Nanobody design against dihydroneopterin triphosphate 2'-epimerase

The site on this gammaproteobacterial epimerase poses a mixed chemical problem. Hydrophobic side chains lie among charged ones, on loops and adjoining helices, so a binder has to cover the nonpolar surface without stranding the polar groups it buries. Every structure and binding effect described here is a computational prediction, with no experimental measurement behind it.

The target sequence is: MSQPDAIIRIKNLRLRTFIGIKEEEIANRQDVVVNVAIHYPADKARDSEDINDALNYRTITKRIISHLENGRFSLLEKLTQDVLNIACEHHWVTYAEVEIDKLHALRYADSVSMTMSWRR

The starting nanobody is: QVQLVETGGGLVQAGGSLRLSCAASGNISSIYVTGWFRQAPGKQRELVAAIFSSGLTNYADSVKGRFTISRDNTKGSVYLQMNSLKPEDTAVYYCAAVLSSPDSEGFGYWGRGTQVTVSS

The two are predicted to dock like this:
Amino acid sequence: MSQPDAIIRIKNLRLRTFIGIKEEEIANRQDVVVNVAIHYPADKARDSEDINDALNYRTITKRIISHLENGRFSLLEKLTQDVLNIACEHHWVTYAEVEIDKLHALRYADSVSMTMSWRR
Amino acid sequence: QVQLVETGGGLVQAGGSLRLSCAASGNISSIYVTGWFRQAPGKQRELVAAIFSSGLTNYADSVKGRFTISRDNTKGSVYLQMNSLKPEDTAVYYCAAVLSSPDSEGFGYWGRGTQVTVSS
Repeated sequence: MSQPDAIIRIKNLRLRTFIGIKEEEIANRQDVVVNVAIHYPADKARDSEDINDALNYRTITKRIISHLENGRFSLLEKLTQDVLNIACEHHWVTYAEVEIDKLHALRYADSVSMTMSWRR
Repeated sequence: QVQLVETGGGLVQAGGSLRLSCAASGNISSIYVTGWFRQAPGKQRELVAAIFSSGLTNYADSVKGRFTISRDNTKGSVYLQMNSLKPEDTAVYYCAAVLSSPDSEGFGYWGRGTQVTVSS
């Protein structure tokens, strides 16, 4: 039986970025909401002797913020893939999932979202 | 910083064709999207076509199938091929650009415009 996974969740990270291909989307930042789940073996954290080698959710969050605030994106798929790549970077990661919501993208819906996941 | 210069405007009969050129100079490798806008007298300026650094294109519904935006990657020039022209296409056409850096909102760089007049 494999060791159970630990899960880090970054919940409802609210950011502003340029996302879309329409004139108003090119010209203006929009609110997006980012949700990340990162799975890693529970024994890795308990058995590690080097805290600087540990999976660090603050570093992951800062990189996501920097990427979105300093970039321009046309396709939600690309933006979601970029964040997934950041989430998967640490060698402990066995599974990650990213969901990004475009708020107010549809008149009668709260959001349109894209979900992407990766498994080792 | 970039500078944009439009050429190719003129007078044409309905059903005819024109090709507009947008020559870019300065830091052209930093351009994220180049767009063609048009403004008819008494109307708001509208984005007609856009080409992104990725090669993705987008068109206003009113010109789909008739107008084609393209880019010469060697020169950095952007073209608007306008076919099946209608009197409703009469406007001043502007080339505009957004740079990859998210310094400000909106299209920050504009040409002076070129007149297109379509006679019936």

Numbering runs sequentially along each chain and follows no antibody scheme. In the starting model, the nanobody's CDR1 meets target Arg72 and Ser74, and CDR2 rests against Ile21, Ile26, Ser74 and Leu75. CDR3 reaches Phe18, Ile26, Ala27, Arg29, Asn70 and Arg72, while the framework touches Glu23. Each candidate is compared with the parent sequence, meaning the best design up to that point.

The first candidate combines Y32L, L56R and S100D, and ranks far worse. In the parent, CDR1 Tyr32 lies against target Arg72 and hydrogen-bonds to the Ser74 backbone, CDR2 Leu56 touches Leu75, and CDR3 Ser100 only grazes Arg72. Removing a hydroxyl and placing a charge beside a leucine are both plausible costs, but the candidate has no reliable pose to check.

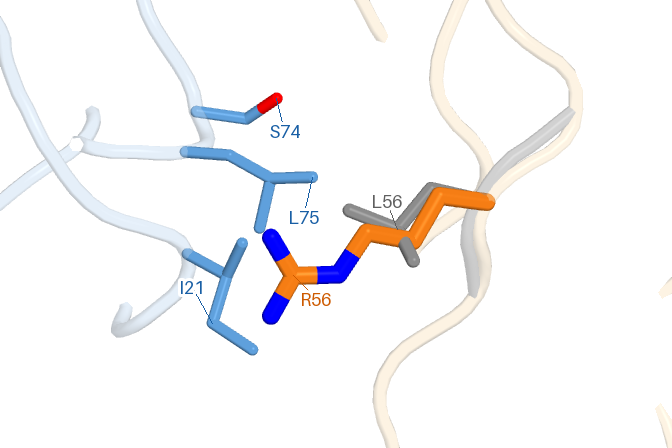
L56R is overlaid on the parent pose near target Ile21, Ser74 and Leu75, with the old side chain gray, the new one orange and target residues blue. Here and below, any dashes link polar atoms that lie close in one sampled model; some don't hold up in repeat predictions, and the text doesn't count them.

Y32H, V33R and F107Y together underperform badly in silico. Histidine shortens the ring that meets target Arg72, while the other mutations bring a charge and a hydroxyl near hydrophobic Ile26, which binder Val33 brushes and Phe107 rests on. No trustworthy complex emerges, so the harm cannot be assigned to one mutation.

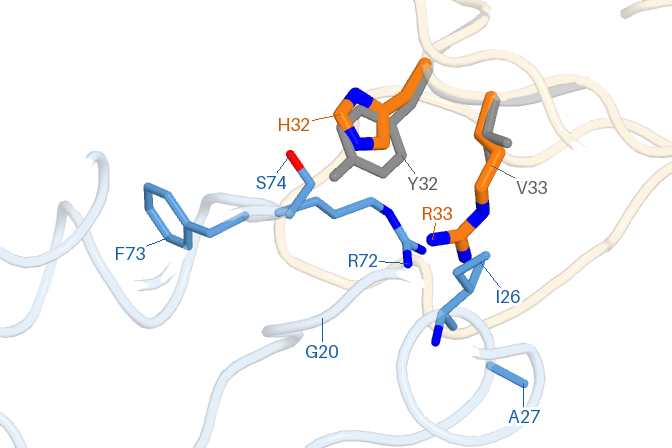
Y32H and V33R are overlaid on the parent pose near target Ile26, Arg72 and Ser74.

The combination of N58Y, P102G and E105Y is predicted to be strongly deleterious. Binder Asn58 originally hydrogen-bonds to the target Ile21 backbone. In CDR3, Pro102 and Glu105 both bond to Arg29 and touch Asn70 and Phe18, respectively. Exchanging proline for glycine may loosen the loop, although the new placement is too uncertain to tell.

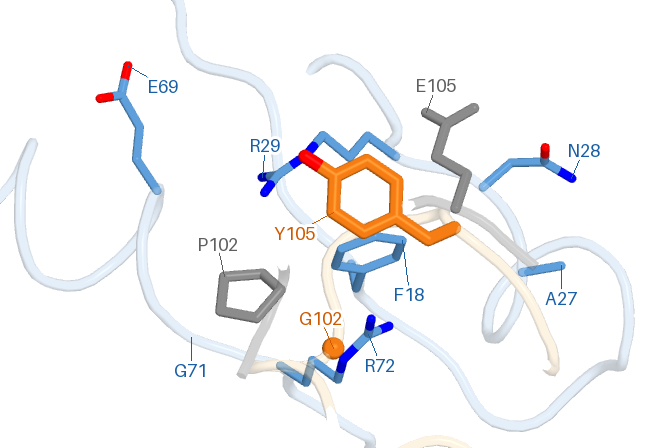
E105Y and P102G are overlaid on the parent pose near target Phe18, Arg29 and Gly71.

With L99Y and F107W, both in CDR3, the design ranks better. Binder position 99 keeps its main-chain hydrogen bond to target Arg72, which needs no particular side chain. Trp107 stays on Ile26, and binder Val33 now settles against that residue too. The larger ring probably covers the isoleucine more fully, though neither mutation is tested alone. Both enter the parent sequence.

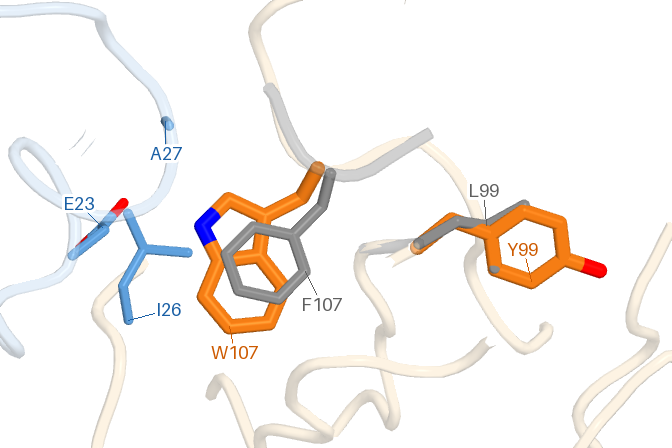
F107W and L99Y are shown with target Glu23, Ile26 and Ala27.

S100Q with E105K is predicted to be roughly neutral. Binder Gln100 gains a backbone hydrogen bond to target Arg72, and Val98 reaches Ile26. Lys105, however, makes no lasting contact where glutamate touched Phe18 and Asn28 and bonded to the Arg29 backbone, and binder Gly106 loses its bond to Ala27. Gains and losses may cancel, and the parent sequence is retained.

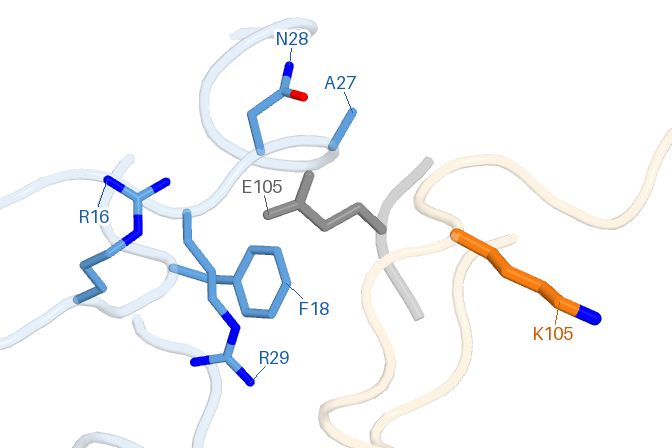
E105K is shown with target Phe18, Asn28 and Arg29.

A candidate carrying F52W, Y99K and S100Y ranks much worse. The mutated sites hardly explain this: binder Trp52 meets target Ile21, Ile26 and Ser74 as phenylalanine did, Lys99 keeps the backbone bond to Arg72, and position 100 remains marginal. Elsewhere, binder Val33 leaves Ile26 and framework Leu47 loses its backbone bond to Glu23, so the added bulk may shift how the nanobody sits.

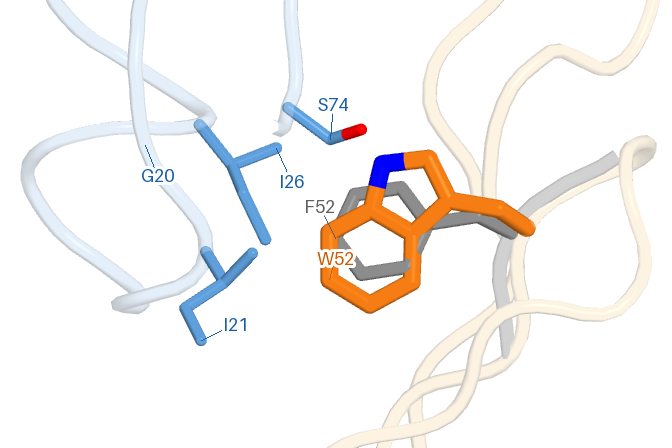
F52W is shown with target Ile21, Ile26 and Ser74.

V33L, F52T and V98E underperform by a wide margin in silico, with no dependable pose. In the parent, binder Val33 and Phe52 share target Ile26, and Val98 lies against Arg72. Glutamate could in principle pair with that arginine, but threonine gives up much of the nonpolar cover on Ile21 and Ile26, and leucine may crowd what remains.

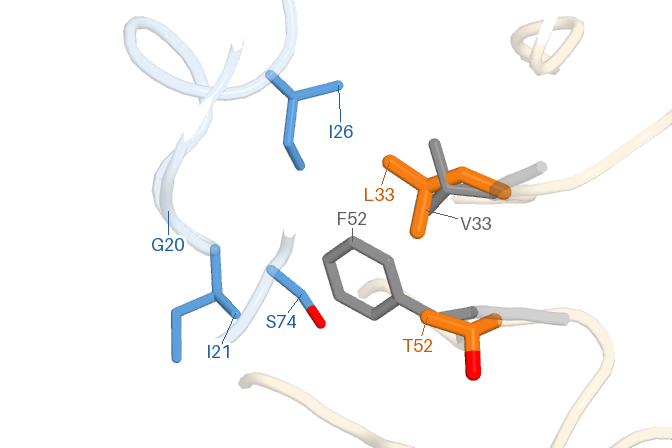
F52T and V33L are overlaid on the parent pose near target Ile21, Ile26 and Ser74.

N58Y, Y99L and P102V are together predicted to be beneficial. Binder Tyr58 trades the hydrogen bond to the target Ile21 backbone for contact with both Ile21 and Lys22. Val102 keeps proline's backbone bond to Arg29 and its contact with Asn70, and adds Phe18 and Gly71. Position 99 returns to leucine with its bond to Arg72 intact. Binder Val98 also reaches Ile26, and Glu105 forms a salt bridge with Arg29.

Broader packing and the new charge pair plausibly account for the gain. N58Y also appeared in the third candidate, so its earlier companions or background probably caused that drop. All three mutations are carried forward. In this new parent sequence, binder Trp107 also hydrogen-bonds to the target Glu23 backbone, and Tyr32 bonds to Ser74.

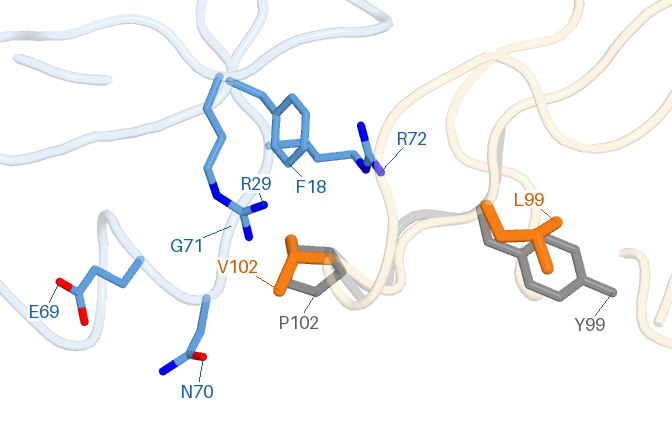
P102V and Y99L are shown with target Phe18, Arg29, Asn70 and Gly71.

Pairing E105Y with W107F ranks far worse and leaves the binding mode unresolved. Tyrosine cannot reproduce binder Glu105's salt bridge to target Arg29, and phenylalanine lacks the ring NH that tryptophan can offer the Glu23 backbone. Since the starting design tolerates Phe107, position 105 is the likelier cause of the lost pose.

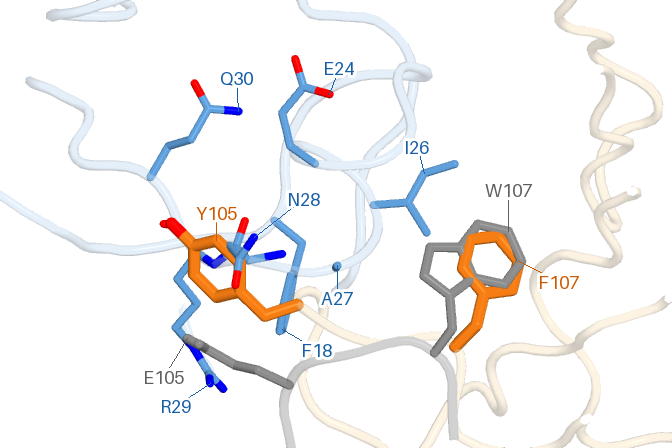
E105Y and W107F are overlaid on the parent pose near target Phe18, Ile26 and Arg29.

E105R with W107F is predicted to be severely deleterious, again without a credible complex. The mutation at 105 puts a positive charge where the parent pairs with target Arg29. Repulsion is only a tentative explanation, because lysine was tolerated here in an earlier parent that lacked the salt bridge, with Trp107 in place.

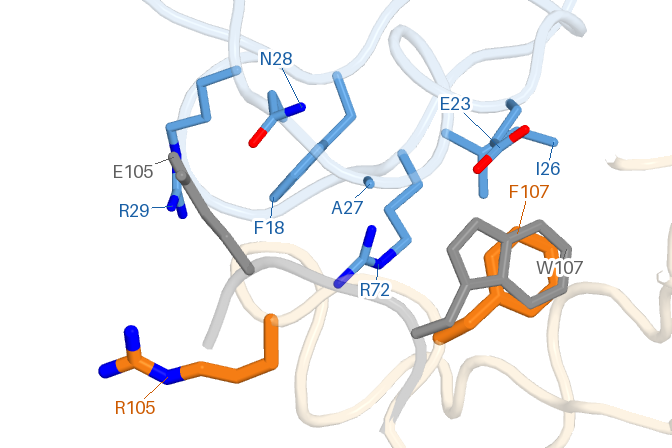
E105R and W107F are overlaid on the parent pose near target Glu23, Ile26 and Arg29.

Y32S, F52L and L56Y give a candidate that ranks much worse. It removes the binder ring lying on target Arg72 and the one spanning Ile21 and Ile26, while enlarging the residue facing Leu75. Serine's hydroxyl probably cannot reach as far as tyrosine's, but the modelled pose is too uncertain to confirm this.

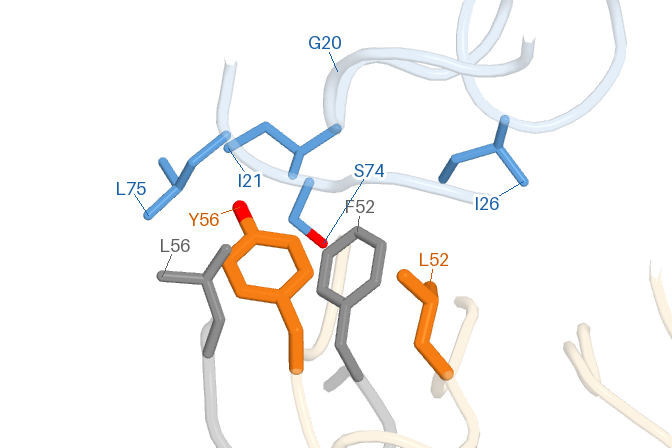
F52L and L56Y are overlaid on the parent pose near target Ile21, Ile26 and Leu75.

The pair Y32F and V102N underperforms heavily in silico. Binder Phe32 stays on target Arg72 and touches Phe73, but has no hydroxyl for Ser74. Asn102 leaves Phe18, Asn70 and Gly71, and its backbone bond moves from Arg29 to Arg72. Binder Asp103 takes up a bond to Arg29, yet the Glu105 salt bridge, Ser101's bond to Arg72 and Val98's contact with Ile26 disappear. A polar residue at 102 may favor a less effective arrangement of CDR3.

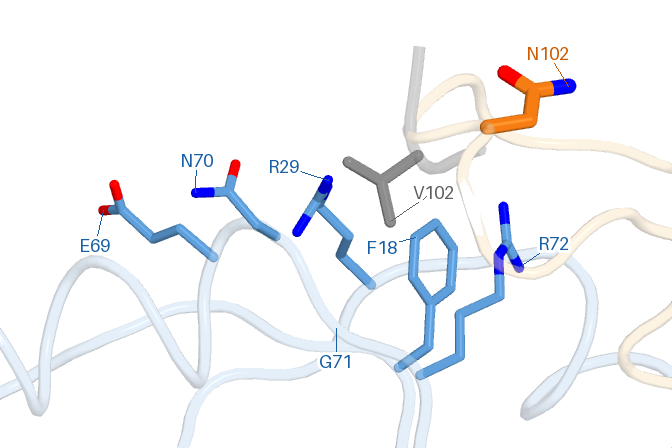
V102N is shown with target Phe18, Arg29, Asn70 and Arg72.

Y32F, E105D and W107F, each chemically conservative, together rank far worse. Binder Phe32 again loses the bond to target Ser74, and Phe107 keeps Ile26 but loses the bond to Glu23. Asp105 only skims Phe18 and Ala27 and no longer holds Arg29, suggesting that reach matters as well as charge. Backbone bonds from binder Val102 to Arg29 and from Gly106 to Ala27 also vanish.

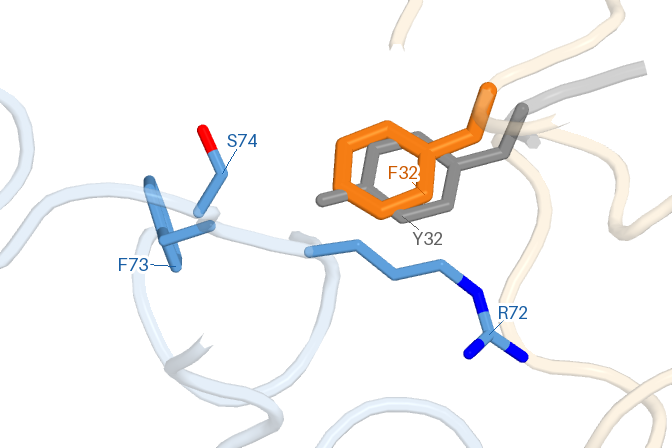
Y32F is shown with target Arg72, Phe73 and Ser74.

The set V33L, L99K and G106R is predicted to be strongly deleterious, and no firm pose is found. Binder Val33 touches target Ile26 in the parent, while Leu99 and Gly106 use their backbones to bond to Arg72 and Ala27. Replacing glycine may disturb that close approach, and the added positive charges are a questionable match for a site bearing Arg29 and Arg72.

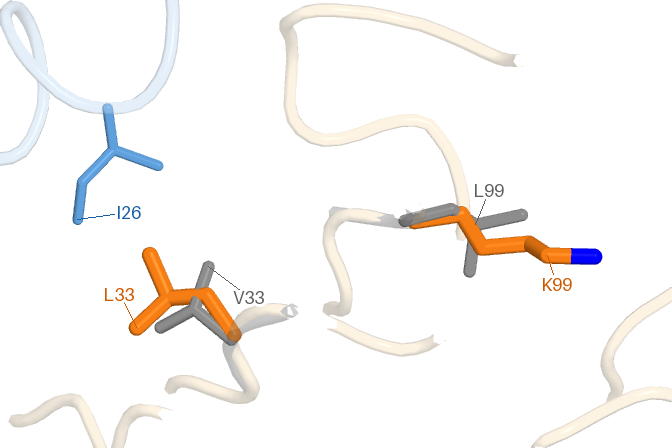
V33L and L99K are overlaid on the parent pose with target Ile26.

With F52I, V98L and L99E, the design ranks much worse. Binder positions 52 and 98 stay hydrophobic but change shape where the parent fits against target Ile21, Ile26 and Arg72, and position 99, which bonds to Arg72, gains a charge. Hydrophobicity alone may be insufficient, though the lack of a reliable pose leaves the cause open.

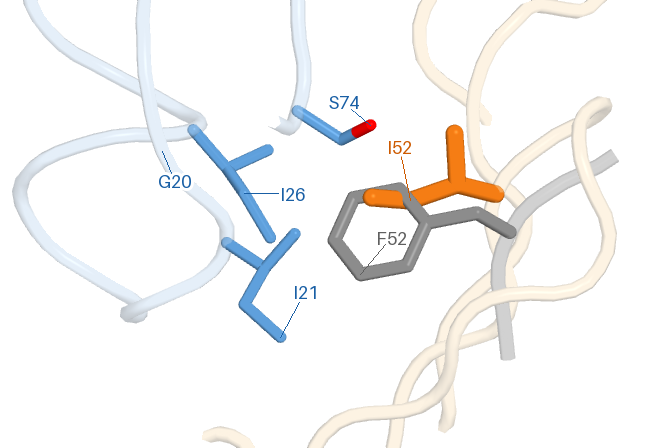
F52I is overlaid on the parent pose near target Ile21, Ile26 and Ser74.

Y32L, F52D and S104T underperform sharply in silico. Binder Leu32 touches target Arg72, Phe73 and Ser74 without tyrosine's hydrogen bond. Asp52 bonds to Ser74 but abandons Ile21 and Ile26, and Thr104 loses serine's backbone bond to Arg72. Binder Val33 and Leu56 move onto Ile21, Ser100 replaces Leu99 in bonding to Arg72, and framework Phe37 and Leu47 lose contacts with Glu23. The nanobody appears to slide, and its new contacts seem not to compensate.

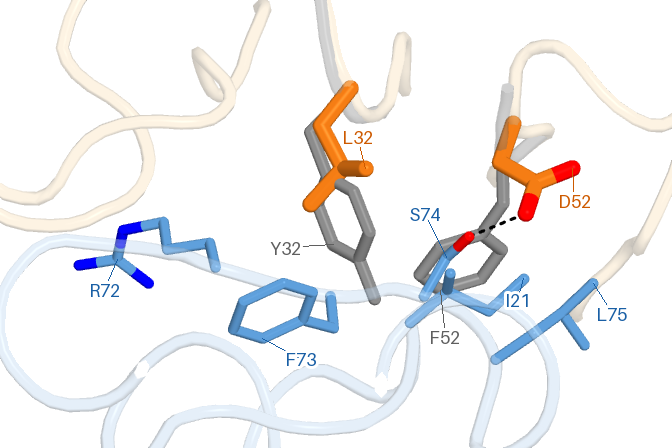
Y32L and F52D are shown near target Ile21, Arg72 and Ser74, with the parent overlaid on the new pose.

Y32D with L99V is predicted to be highly deleterious, with no convincing placement. Aspartate might attract target Arg72, but lacks the broad face and reach that let binder Tyr32 engage both Arg72 and Ser74. Valine's branching could also strain the backbone at 99, which bonds to Arg72 in the parent.

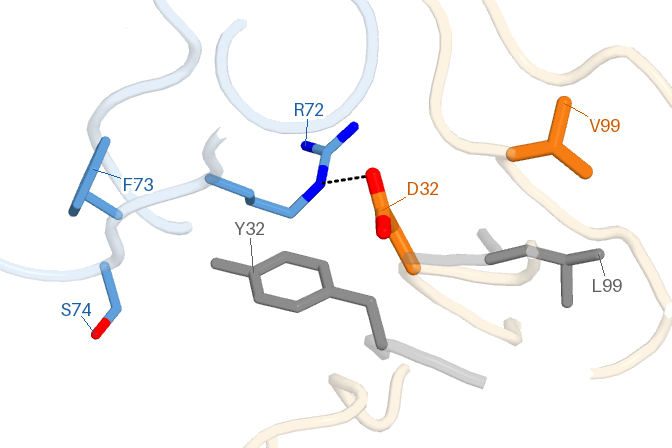
Y32D and L99V are shown with target Arg72, Phe73 and Ser74.

F52H, V98T and E105S rank far worse as a group. The first two make the binder more polar where it covers target Ile21 and Ile26, and serine cannot form the salt bridge with Arg29. Any of these could contribute, and the complex is too poorly defined to separate them.

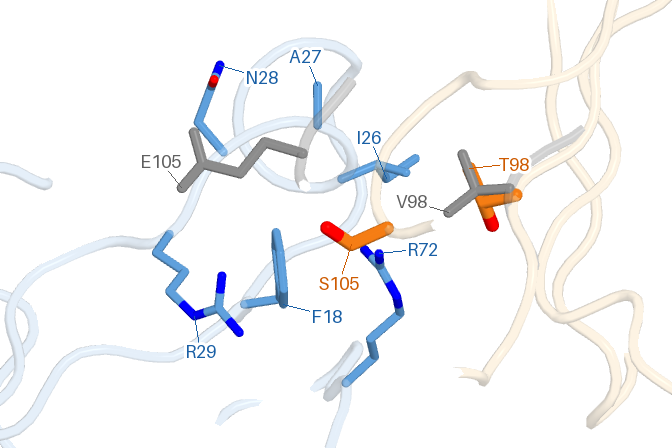
E105S and V98T are overlaid on the parent pose near target Phe18, Ile26, Arg29 and Arg72.

The best design overall is the eighth candidate, which differs from the start by N58Y, P102V and F107W. It ranks better than the starting nanobody, and its interface is predicted with moderate confidence.

Its sequence is: QVQLVETGGGLVQAGGSLRLSCAASGNISSIYVTGWFRQAPGKQRELVAAIFSSGLTYYADSVKGRFTISRDNTKGSVYLQMNSLKPEDTAVYYCAAVLSSVDSEGWGYWGRGTQVTVSS

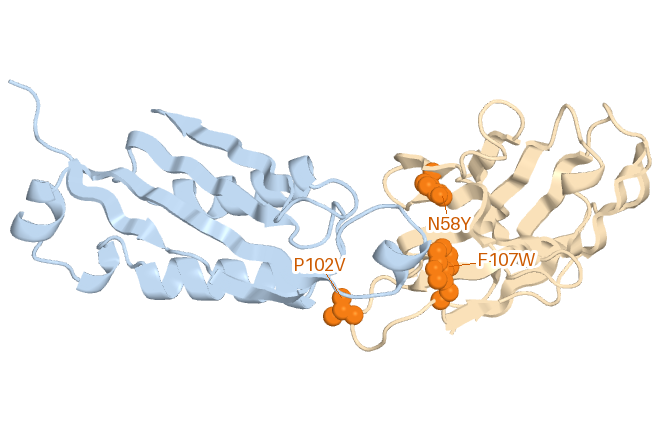
The final complex shows the target in pale blue and the binder in pale orange, with side chains that differ from the start as orange spheres.

The predictions favor nonpolar cover over target Ile21 and Ile26, supplied by binder Phe52, Tyr58, Trp107 and the compact Val33 and Val98. They favor tyrosine at 32, whose ring meets target Arg72 and whose hydroxyl can reach Ser74, a small hydrophobic residue at 102 against Phe18, and glutamate at 105 to pair with Arg29. CDR3 should keep its backbone bonds from positions 99, 101 and 104 to target Arg72 and from Gly106 to Ala27. Binder Leu56 on Leu75, and framework Phe37 and Leu47 on Glu23, complete the interface. Position 99 accepts either leucine or tyrosine.

Because mutations always come in groups, these preferences are inferences. The predictions argue most consistently against replacing binder Tyr32 or Phe52, and they also discourage polar side chains over the target's isoleucines and at 102, or altering Glu105 once its salt bridge has formed.